# Editing a minibinder against shikimate kinase

The target was shikimate kinase from Acidobacteriota, an enzyme of the pathway that supplies aromatic amino acids. The sequence used may represent a single domain.

Target sequence: MVRLVGPGGSGKTTTGALLAARLGVSFVDLDRCFSERVGDISEFIKEHGYHNYARENIENYCWLLLQENRPGVMALSSGFMTYEPNAHPQYSRVRSEVELCPNTFALLPSFDREVCVFETVRRQIARPFARSGSKEEVTIRARFEVYMAMPVRNVETMRPARAVVDELVAALGAENHEFSTPNGLIPSADEEEMDARKRSMV

Starting binder, 84 residues: MTPEEMVKEVIKKAEASDDPEERLEIYKEFIKKIMEYMSTFVFNRAARLLLEYLKKTDQKLYEAVFNFVSDLVLDDFADKLNSQ

Predicted structure:
């Protein structure tokens, strides 16, 4: 299972759906799953508080692991890696599994802190019912430090979606190759040419 | 035997006891057995059906069984990582 983490607006949902289609596997968005099973996230946080939201969302994640068809690609909530340690009895294990899995990727607009924070804040402010930009910036900045500290592969997303997906496919081939040959690199140029032909056939 | 029939049988067995600790051990034993002897498909469906039932009928037992099931699933992921 591929896991995508990163700030809101980093393209986790768009990139995740395209990646899943390329791999021929299912895509799950954890926030959409919460909205469908529980209710609107913002209204839930307003009514029950962030701690109870985090607890419910950790349960939401664990329930997806029990689906008959396990998700092939999952986009995680922007705050998922930043919950308090006592949010749920399973959280420390879940967080560790996400961080230590070789198929976990952090999607960031940019690896440059100030570019990443600026772009993420800009995208949040552009949403309907946006809150204060200064409060959002503090949270976004703190979460950037968390993403950069994780032992996972980071991928910049201020590029064409195809290039982002090509990088993810190449990284997955390196981590999940059944047999490692002496020259076991997957040529990205050959994959890009084949993908271009596939798109013309759709 | 279908996952639905398996879950009905284990609920019947567990609910024959008035002891909450005995009920919990019956469910843990059931979950371990289906994980060891059944396909992942059967395990996932049976575990979900049981957890859905418990969430409606006994919240404390639900939480204990949920954490047990989650531990087993997470242990399986850890084993696959360590075998790389």
């Amino acid at each position: 299972m591929v896991r995508l983490v990163g700030p809101g607006g980093s393209g986790k949902t768009t990139t995740g759906a395209l990646l899943a289609a390329r791999l021929g596997v299912s895509f799950v968005d954890l926030d959409r799953c919460f909205s469908e099973r529980v209710g609107d996230i913002s209204e839930f946080i307003k009514e029950h508080g962030y701690h109870n939201y985090a607890r419910e969302n950790i349960e939401n994640y664990c329930w997806l692991l029990l689906q008959e068809n396990r998700p092939g690609v999952m986009a995680l909530s922007s705050g998922f890696m930043t919950y308090e340690p006592n949010a749920h009895p399973q959280y420390s294990r879940v967080r560790s599994e996400v961080e230590l899995c070789p198929n976990t990727f952090a999607l960031l607009p940019s690896f440059d802190r100030e570019v990443c924070v600026f772009e993420t804040v800009r995208r949040q402010i552009a949403r309907p019912f946006a809150r204060s930009g200064s409060k959002e910036e503090v949270t976004i900045r703190a979460r950037f430090e968390v993403y950069m500290a994780m032992p996972v592969r980071n991928v910049e997303t201020m590029r064409p979606a195809r290039a982002v997906v090509d990088e993810l496919v190449a990284a997955l081939g390196a981590e999940n190759h059944e047999f490692s040959t002496p020259n076991g690199l997957i040529p990205s140029a050959d994959e890009e040419e084949m993908d271009a032909r596939k798109r013309s056939m759709v | 035997m279908t996952p639905e029939e398996m879950v009905k049988e284990v609920i019947k067995k567990a609910e024959a006891s008035d002891d909450p600790e005995e009920r919990l051990e019956i469910y843990k034993e059931f979950i371990k057995k289906i994980m060891e002897y059944m396909s992942t498909f059967v395990f996932n469906r049976a575990a979900r059906l049981l957890l859905e039932y418990l969430k409606k009928t006994d919240q404390k037992l639900y939480e204990a069984v949920f954490n047990f099931v989650s531990d087993l699933v997470l242990d399986d992921f850890a084993d696959k990582l360590n075998s790389q």

The site spanned target helices and their adjoining loops. It offered nonpolar surface at Cys62, Trp63, Leu65 and Leu66, along with polar groups from Glu59, Glu68, Arg70, Gln90, Arg93 and Glu97. The binder faced it with helices 3 and 4.

All structures and binding outcomes described here came from computation, not measurement. Each candidate was compared with the parent sequence, meaning the best design up to that point.

## Phe77→Tyr

Binder Phe77, on helix 4, lay against target Leu65 and Glu97. Adding a hydroxyl to its ring was predicted to be a neutral change, and the parent sequence was kept. Tyrosine still met Glu97 and exchanged the Leu65 contact for packing and a hydrogen bond with target Arg3, apparently an even trade.

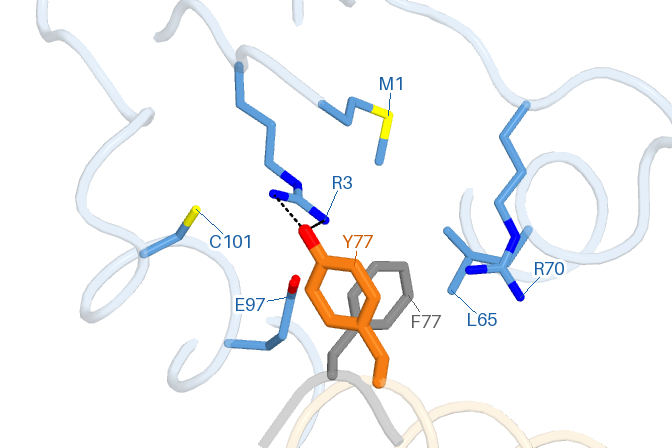
Phe77→Tyr, with the old side chain in gray, the new one in orange, and target residues including Arg3, Leu65 and Glu97 in blue. These views use one predicted model apiece and draw its polar contacts as dashes; the text counts only contacts that most of the models share.

## Phe41→Arg

On helix 3, binder Phe41 rested against target Glu68. With arginine there, the modelled complex seemed more tightly bound, and this candidate became the parent sequence. Arg41 also packed against Glu68, and its positive charge probably suited that acidic neighbor better than an aromatic ring had.

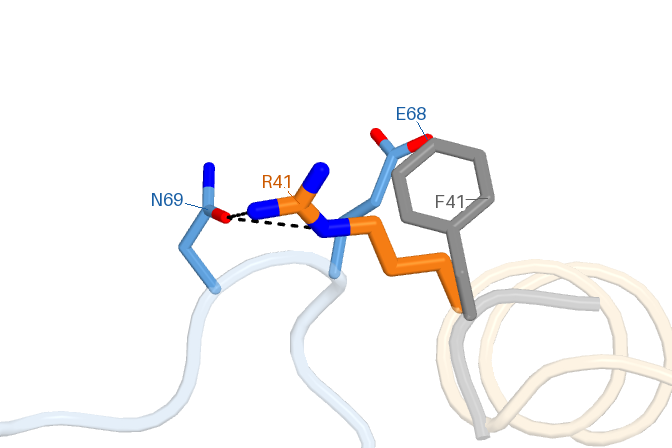
Phe41→Arg beside target Glu68 and Asn69.

## Phe43→Tyr

Binder Phe43, also on helix 3, only grazed target Leu66. The tyrosine candidate looked like a step backward in the prediction and was dropped. Tyr43 made just a glancing contact with target Arg70, so the contacts did not explain the loss.

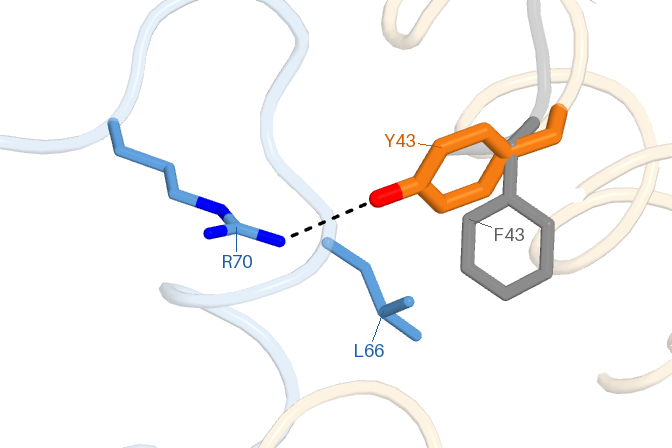
Phe43→Tyr near target Leu66 and Arg70.

## Phe77→Val

This edit shrank binder Phe77, which in the parent sequence touched target Leu65, Arg70 and Glu97. Predicted binding held about level, and phenylalanine stayed. Valine scarcely reached the target, and binder Lys55 and Leu74 lost their respective contacts with target Glu59 and Glu97. That so much could go suggested the ring contributed little overall.

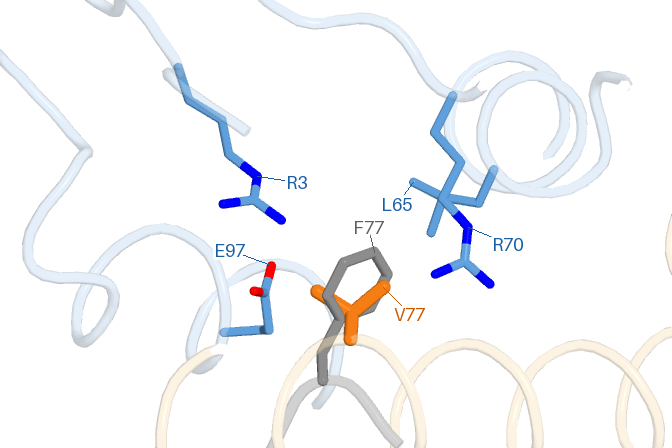
Phe77→Val with target Arg3, Leu65, Arg70 and Glu97.

## Tyr62→Phe

Binder Tyr62, on helix 4, hydrogen-bonded to target Glu59 and Trp63 and leaned against the latter. Removing its hydroxyl gave a worse predicted binder, which was set aside. Phenylalanine packed against both residues but could not form those hydrogen bonds. Their loss probably outweighed a new one from binder Arg48 to the target Trp63 backbone.

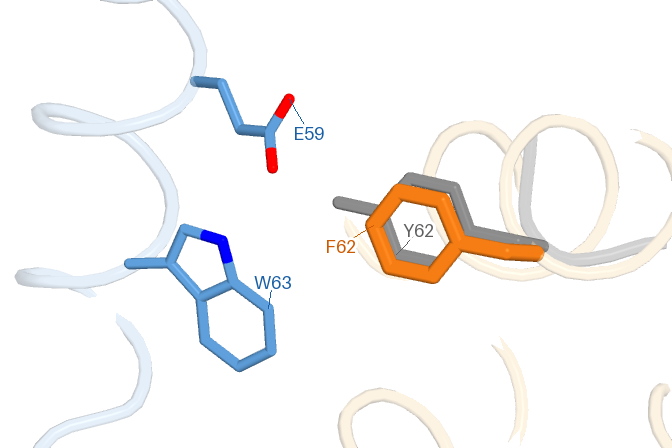
Tyr62→Phe beside target Glu59 and Trp63.

## Phe66→Lys

Binder Phe66, on helix 4, nestled among target Glu59, Cys62, Trp63 and His88. With lysine in its place, the complex was predicted to be far more loosely bound, and the edit was rejected. No reliable binding arrangement emerged, so new contacts could not be assigned. The likely cause was the loss of an aromatic anchor, compounded by the cost of pulling a charge out of water.

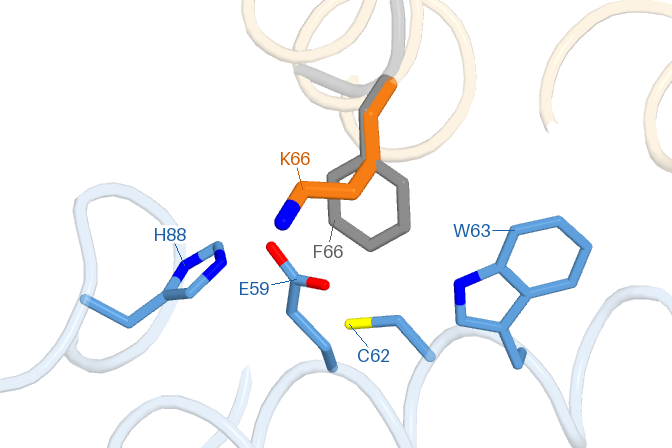
Phe66→Lys laid onto the parent sequence's pose, with target Glu59, Cys62, Trp63 and His88.

## Leu81→Lys

Near the end of helix 4, binder Leu81 touched target Cys101 and Pro102. The computed effect of lysine looked negligible, and leucine was retained. Lys81 kept the Cys101 contact but lost Pro102 and approached the likewise positive target Arg3. This position appeared to bear little of the load.

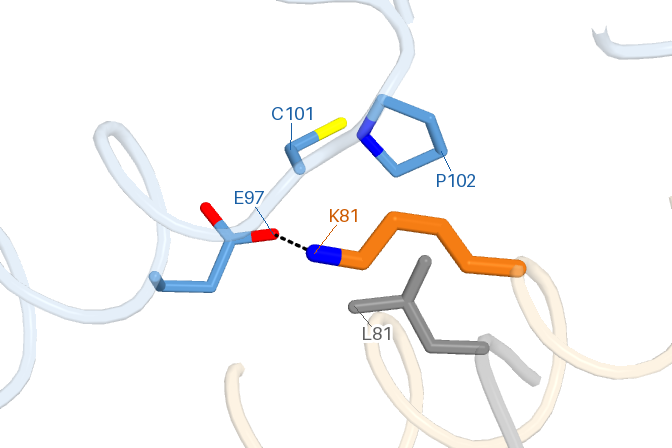
Leu81→Lys near target Glu97, Cys101 and Pro102.

## Asn44→Tyr/Phe77→Asp

Binder Asn44, on helix 3, touched target Leu66 and hydrogen-bonded to the Gln67 backbone, while binder Phe77 lay against target Leu65, Arg70 and Glu97. Together, the edits were predicted to strengthen the interface greatly, and both entered the parent sequence.

Tyr44 spread across the target loop at Leu66, Gln67 and Glu68. Asp77 formed a salt bridge with target Arg70, although it also sat against the negatively charged Glu97. Elsewhere, binder Arg48 gained a hydrogen bond to the target Trp63 backbone and binder Val73 met target Leu66, while binder Arg41 and Leu74 lost their packing against target Glu68 and Glu97, respectively. Broader loop coverage and the new charge pair were both plausible contributors, but neither edit was tried alone.

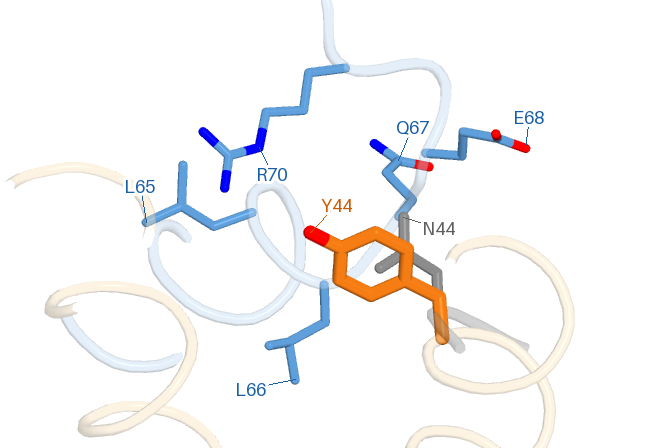
Asn44→Tyr with target Leu65, Leu66, Gln67, Glu68 and Arg70.

## Ser70→Ile

Binder Ser70, a small polar residue on helix 4, contacted target Gln90. Isoleucine gave a better predicted binder and was carried forward. It retained Gln90 and also reached target Cys62 and Leu66, although binder Val69 and Val73 no longer packed against Leu66. The branched hydrocarbon probably covered nonpolar surface that serine was too small to reach.

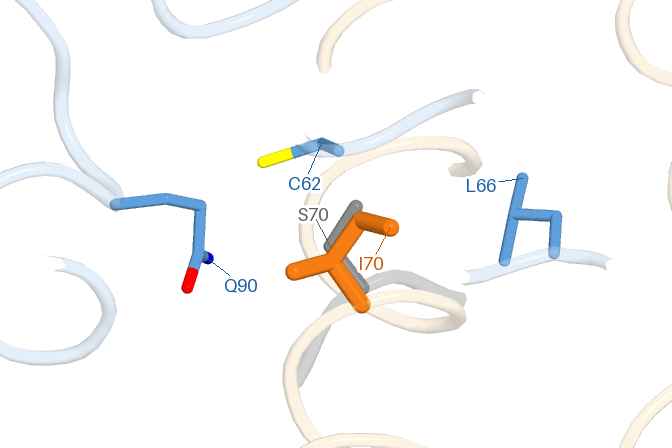
Ser70→Ile among target Cys62, Leu66 and Gln90.

## Ile70→Phe/Val73→Phe

Binder Ile70 sat against target Cys62, Leu66 and Gln90, while binder Val73, a turn farther along, brushed target Leu65, Leu66 and Arg70. With both enlarged, the modelled complex seemed far more loosely bound, and the pair was discarded.

Phe70 kept the same partners, and Phe73 pressed against target Leu65 and Arg70. Binder Arg41, Ala47 and Asn67 gained contacts, but binder Tyr62 and Asp77 lost their packing against target Trp63 and Glu97, respectively. The rings may have crowded the interface, though neither could be blamed individually. Added contacts evidently did not guarantee a better fit.

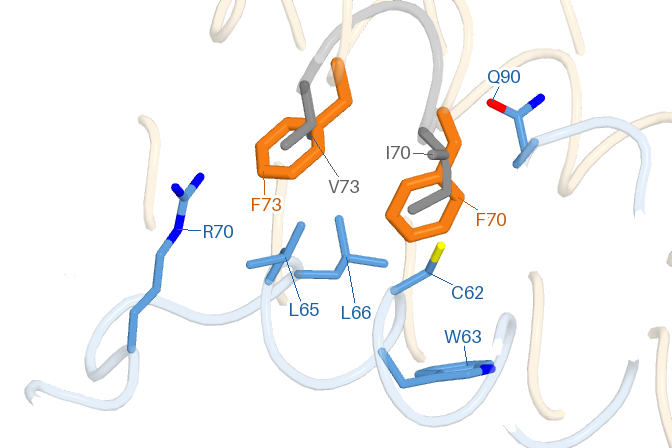
Ile70→Phe/Val73→Phe with target Cys62, Trp63, Leu65, Leu66, Arg70 and Gln90.

## Leu74→Ile

Binder Leu74, on helix 4, lay against target Arg93. The isoleucine candidate looked equivalent in the prediction and was not adopted. It met the same arginine, suggesting that the branching of the side chain mattered little here.

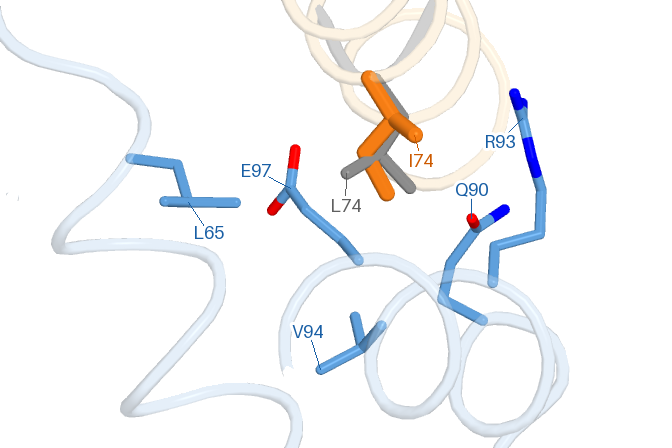
Leu74→Ile near target Arg93, Val94 and Glu97.

## Glu52→Ile

Binder Glu52, on helix 3, rested against target Trp63. The edit left the predicted strength of the interface about the same, so glutamate remained. Isoleucine also touched Trp63, and the carbon portion of either side chain may have been enough for this contact.

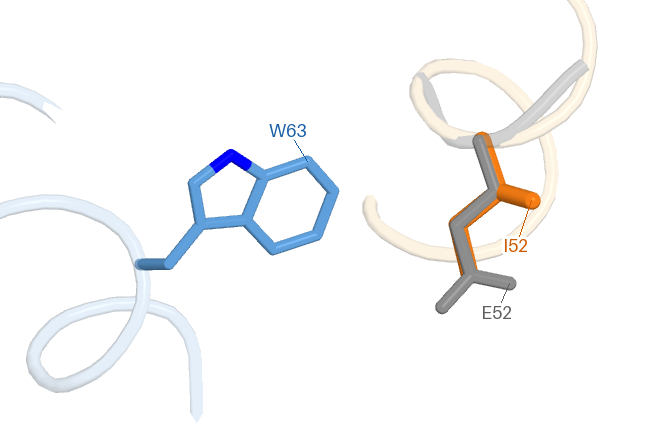
Glu52→Ile beside target Trp63.

## Tyr62→Asp

Binder Tyr62 both packed against and hydrogen-bonded to target Glu59 and Trp63. The aspartate candidate was expected to bind worse and was dropped. Asp62 made no lasting contact, probably because it was too short and shared the charge of Glu59. Taken with the phenylalanine result, this suggested a need for a hydrogen-bonding group held at tyrosine's reach.

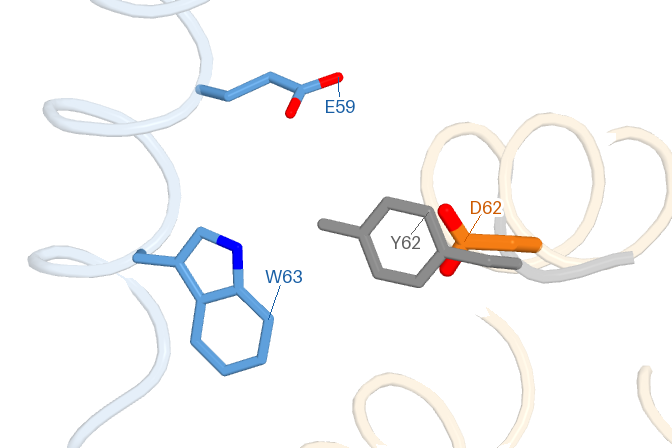
Tyr62→Asp with target Glu59 and Trp63.

## Thr40→Asn

Binder Thr40, on helix 3, made only slight contact with target Glu68. With asparagine, the computed complex seemed about as tightly bound, and the parent sequence stood. Asn40 settled against Glu68, but this uncharged contact apparently added little.

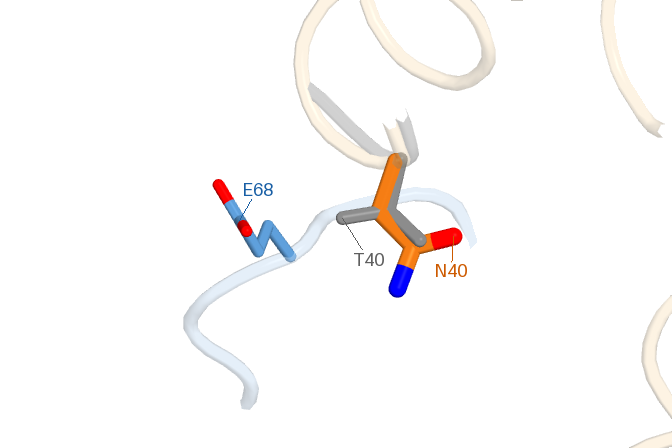
Thr40→Asn beside target Glu68.

## Asp71→Leu/Leu74→Val

On helix 4, binder Asp71 hydrogen-bonded to target Gln90 and held target Arg93 through a salt bridge and a backbone hydrogen bond. Binder Leu74 also touched Arg93. The double edit looked neutral in the prediction and was not kept.

Leu71 replaced the polar bonds with packing against Arg93, and Val74 met target Arg93 and Glu97. Binder Asn67 traded its backbone hydrogen bond to target Gln90 for packing, and binder Val69 regained target Leu66. The new packing may have offset the lost bonds, although the separate effects of the edits remained unknown.

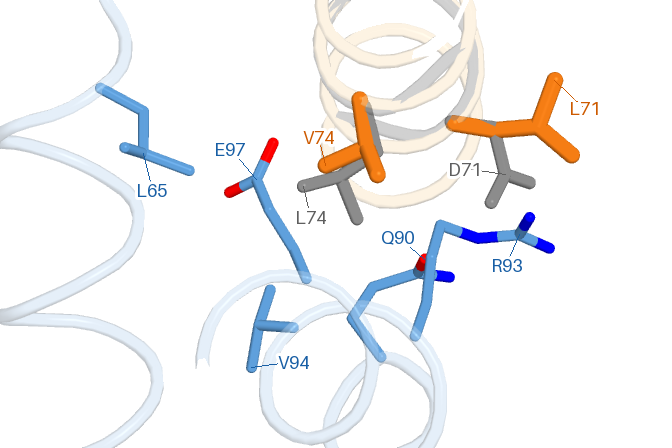
Asp71→Leu/Leu74→Val, with the old binder laid onto the new pose, near target Gln90, Arg93 and Glu97.

## Phe41→Arg/Asn44→Tyr/Ser70→Ile/Phe77→Asp

The best design overall carried these four edits. It was predicted to bind far better than the starting binder, and its interface was modelled with confidence.

Final sequence: MTPEEMVKEVIKKAEASDDPEERLEIYKEFIKKIMEYMSTRVFYRAARLLLEYLKKTDQKLYEAVFNFVIDLVLDDDADKLNSQ

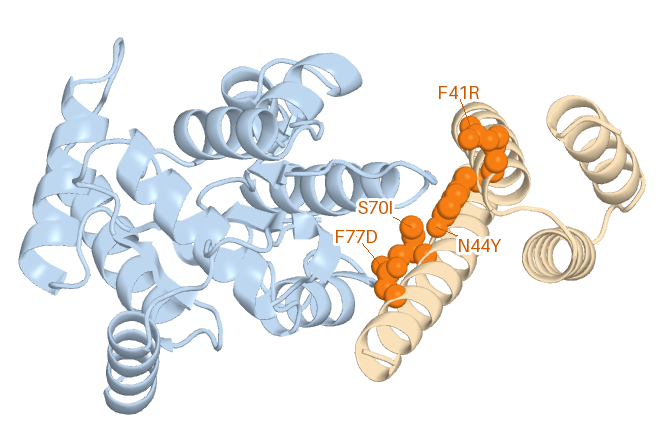
The whole final complex, with the target in pale blue, the binder in pale orange, and side chains that differ from the start as orange spheres.

The predictions favored a binder that covered target Cys62, Trp63 and Leu66 with well-fitted side chains. On binder helix 4, this meant an aromatic ring at 66, a medium-sized hydrophobic residue at 70, and tyrosine at 62 to hydrogen-bond with target Glu59 and Trp63. Around that center they favored binder Arg41, which formed a salt bridge with target Glu68 in the final complex. They also favored, as a pair, binder Tyr44 across the target loop and Asp77 opposite target Arg70.

Binder positions 40, 52, 74 and 81 tolerated the replacements tried without predicted gain, as did 71 when edited with 74. The changes to avoid, by these predictions, were lysine at 66, phenylalanine or aspartate at 62, tyrosine at 43, and bulky rings at 70 and 73 together.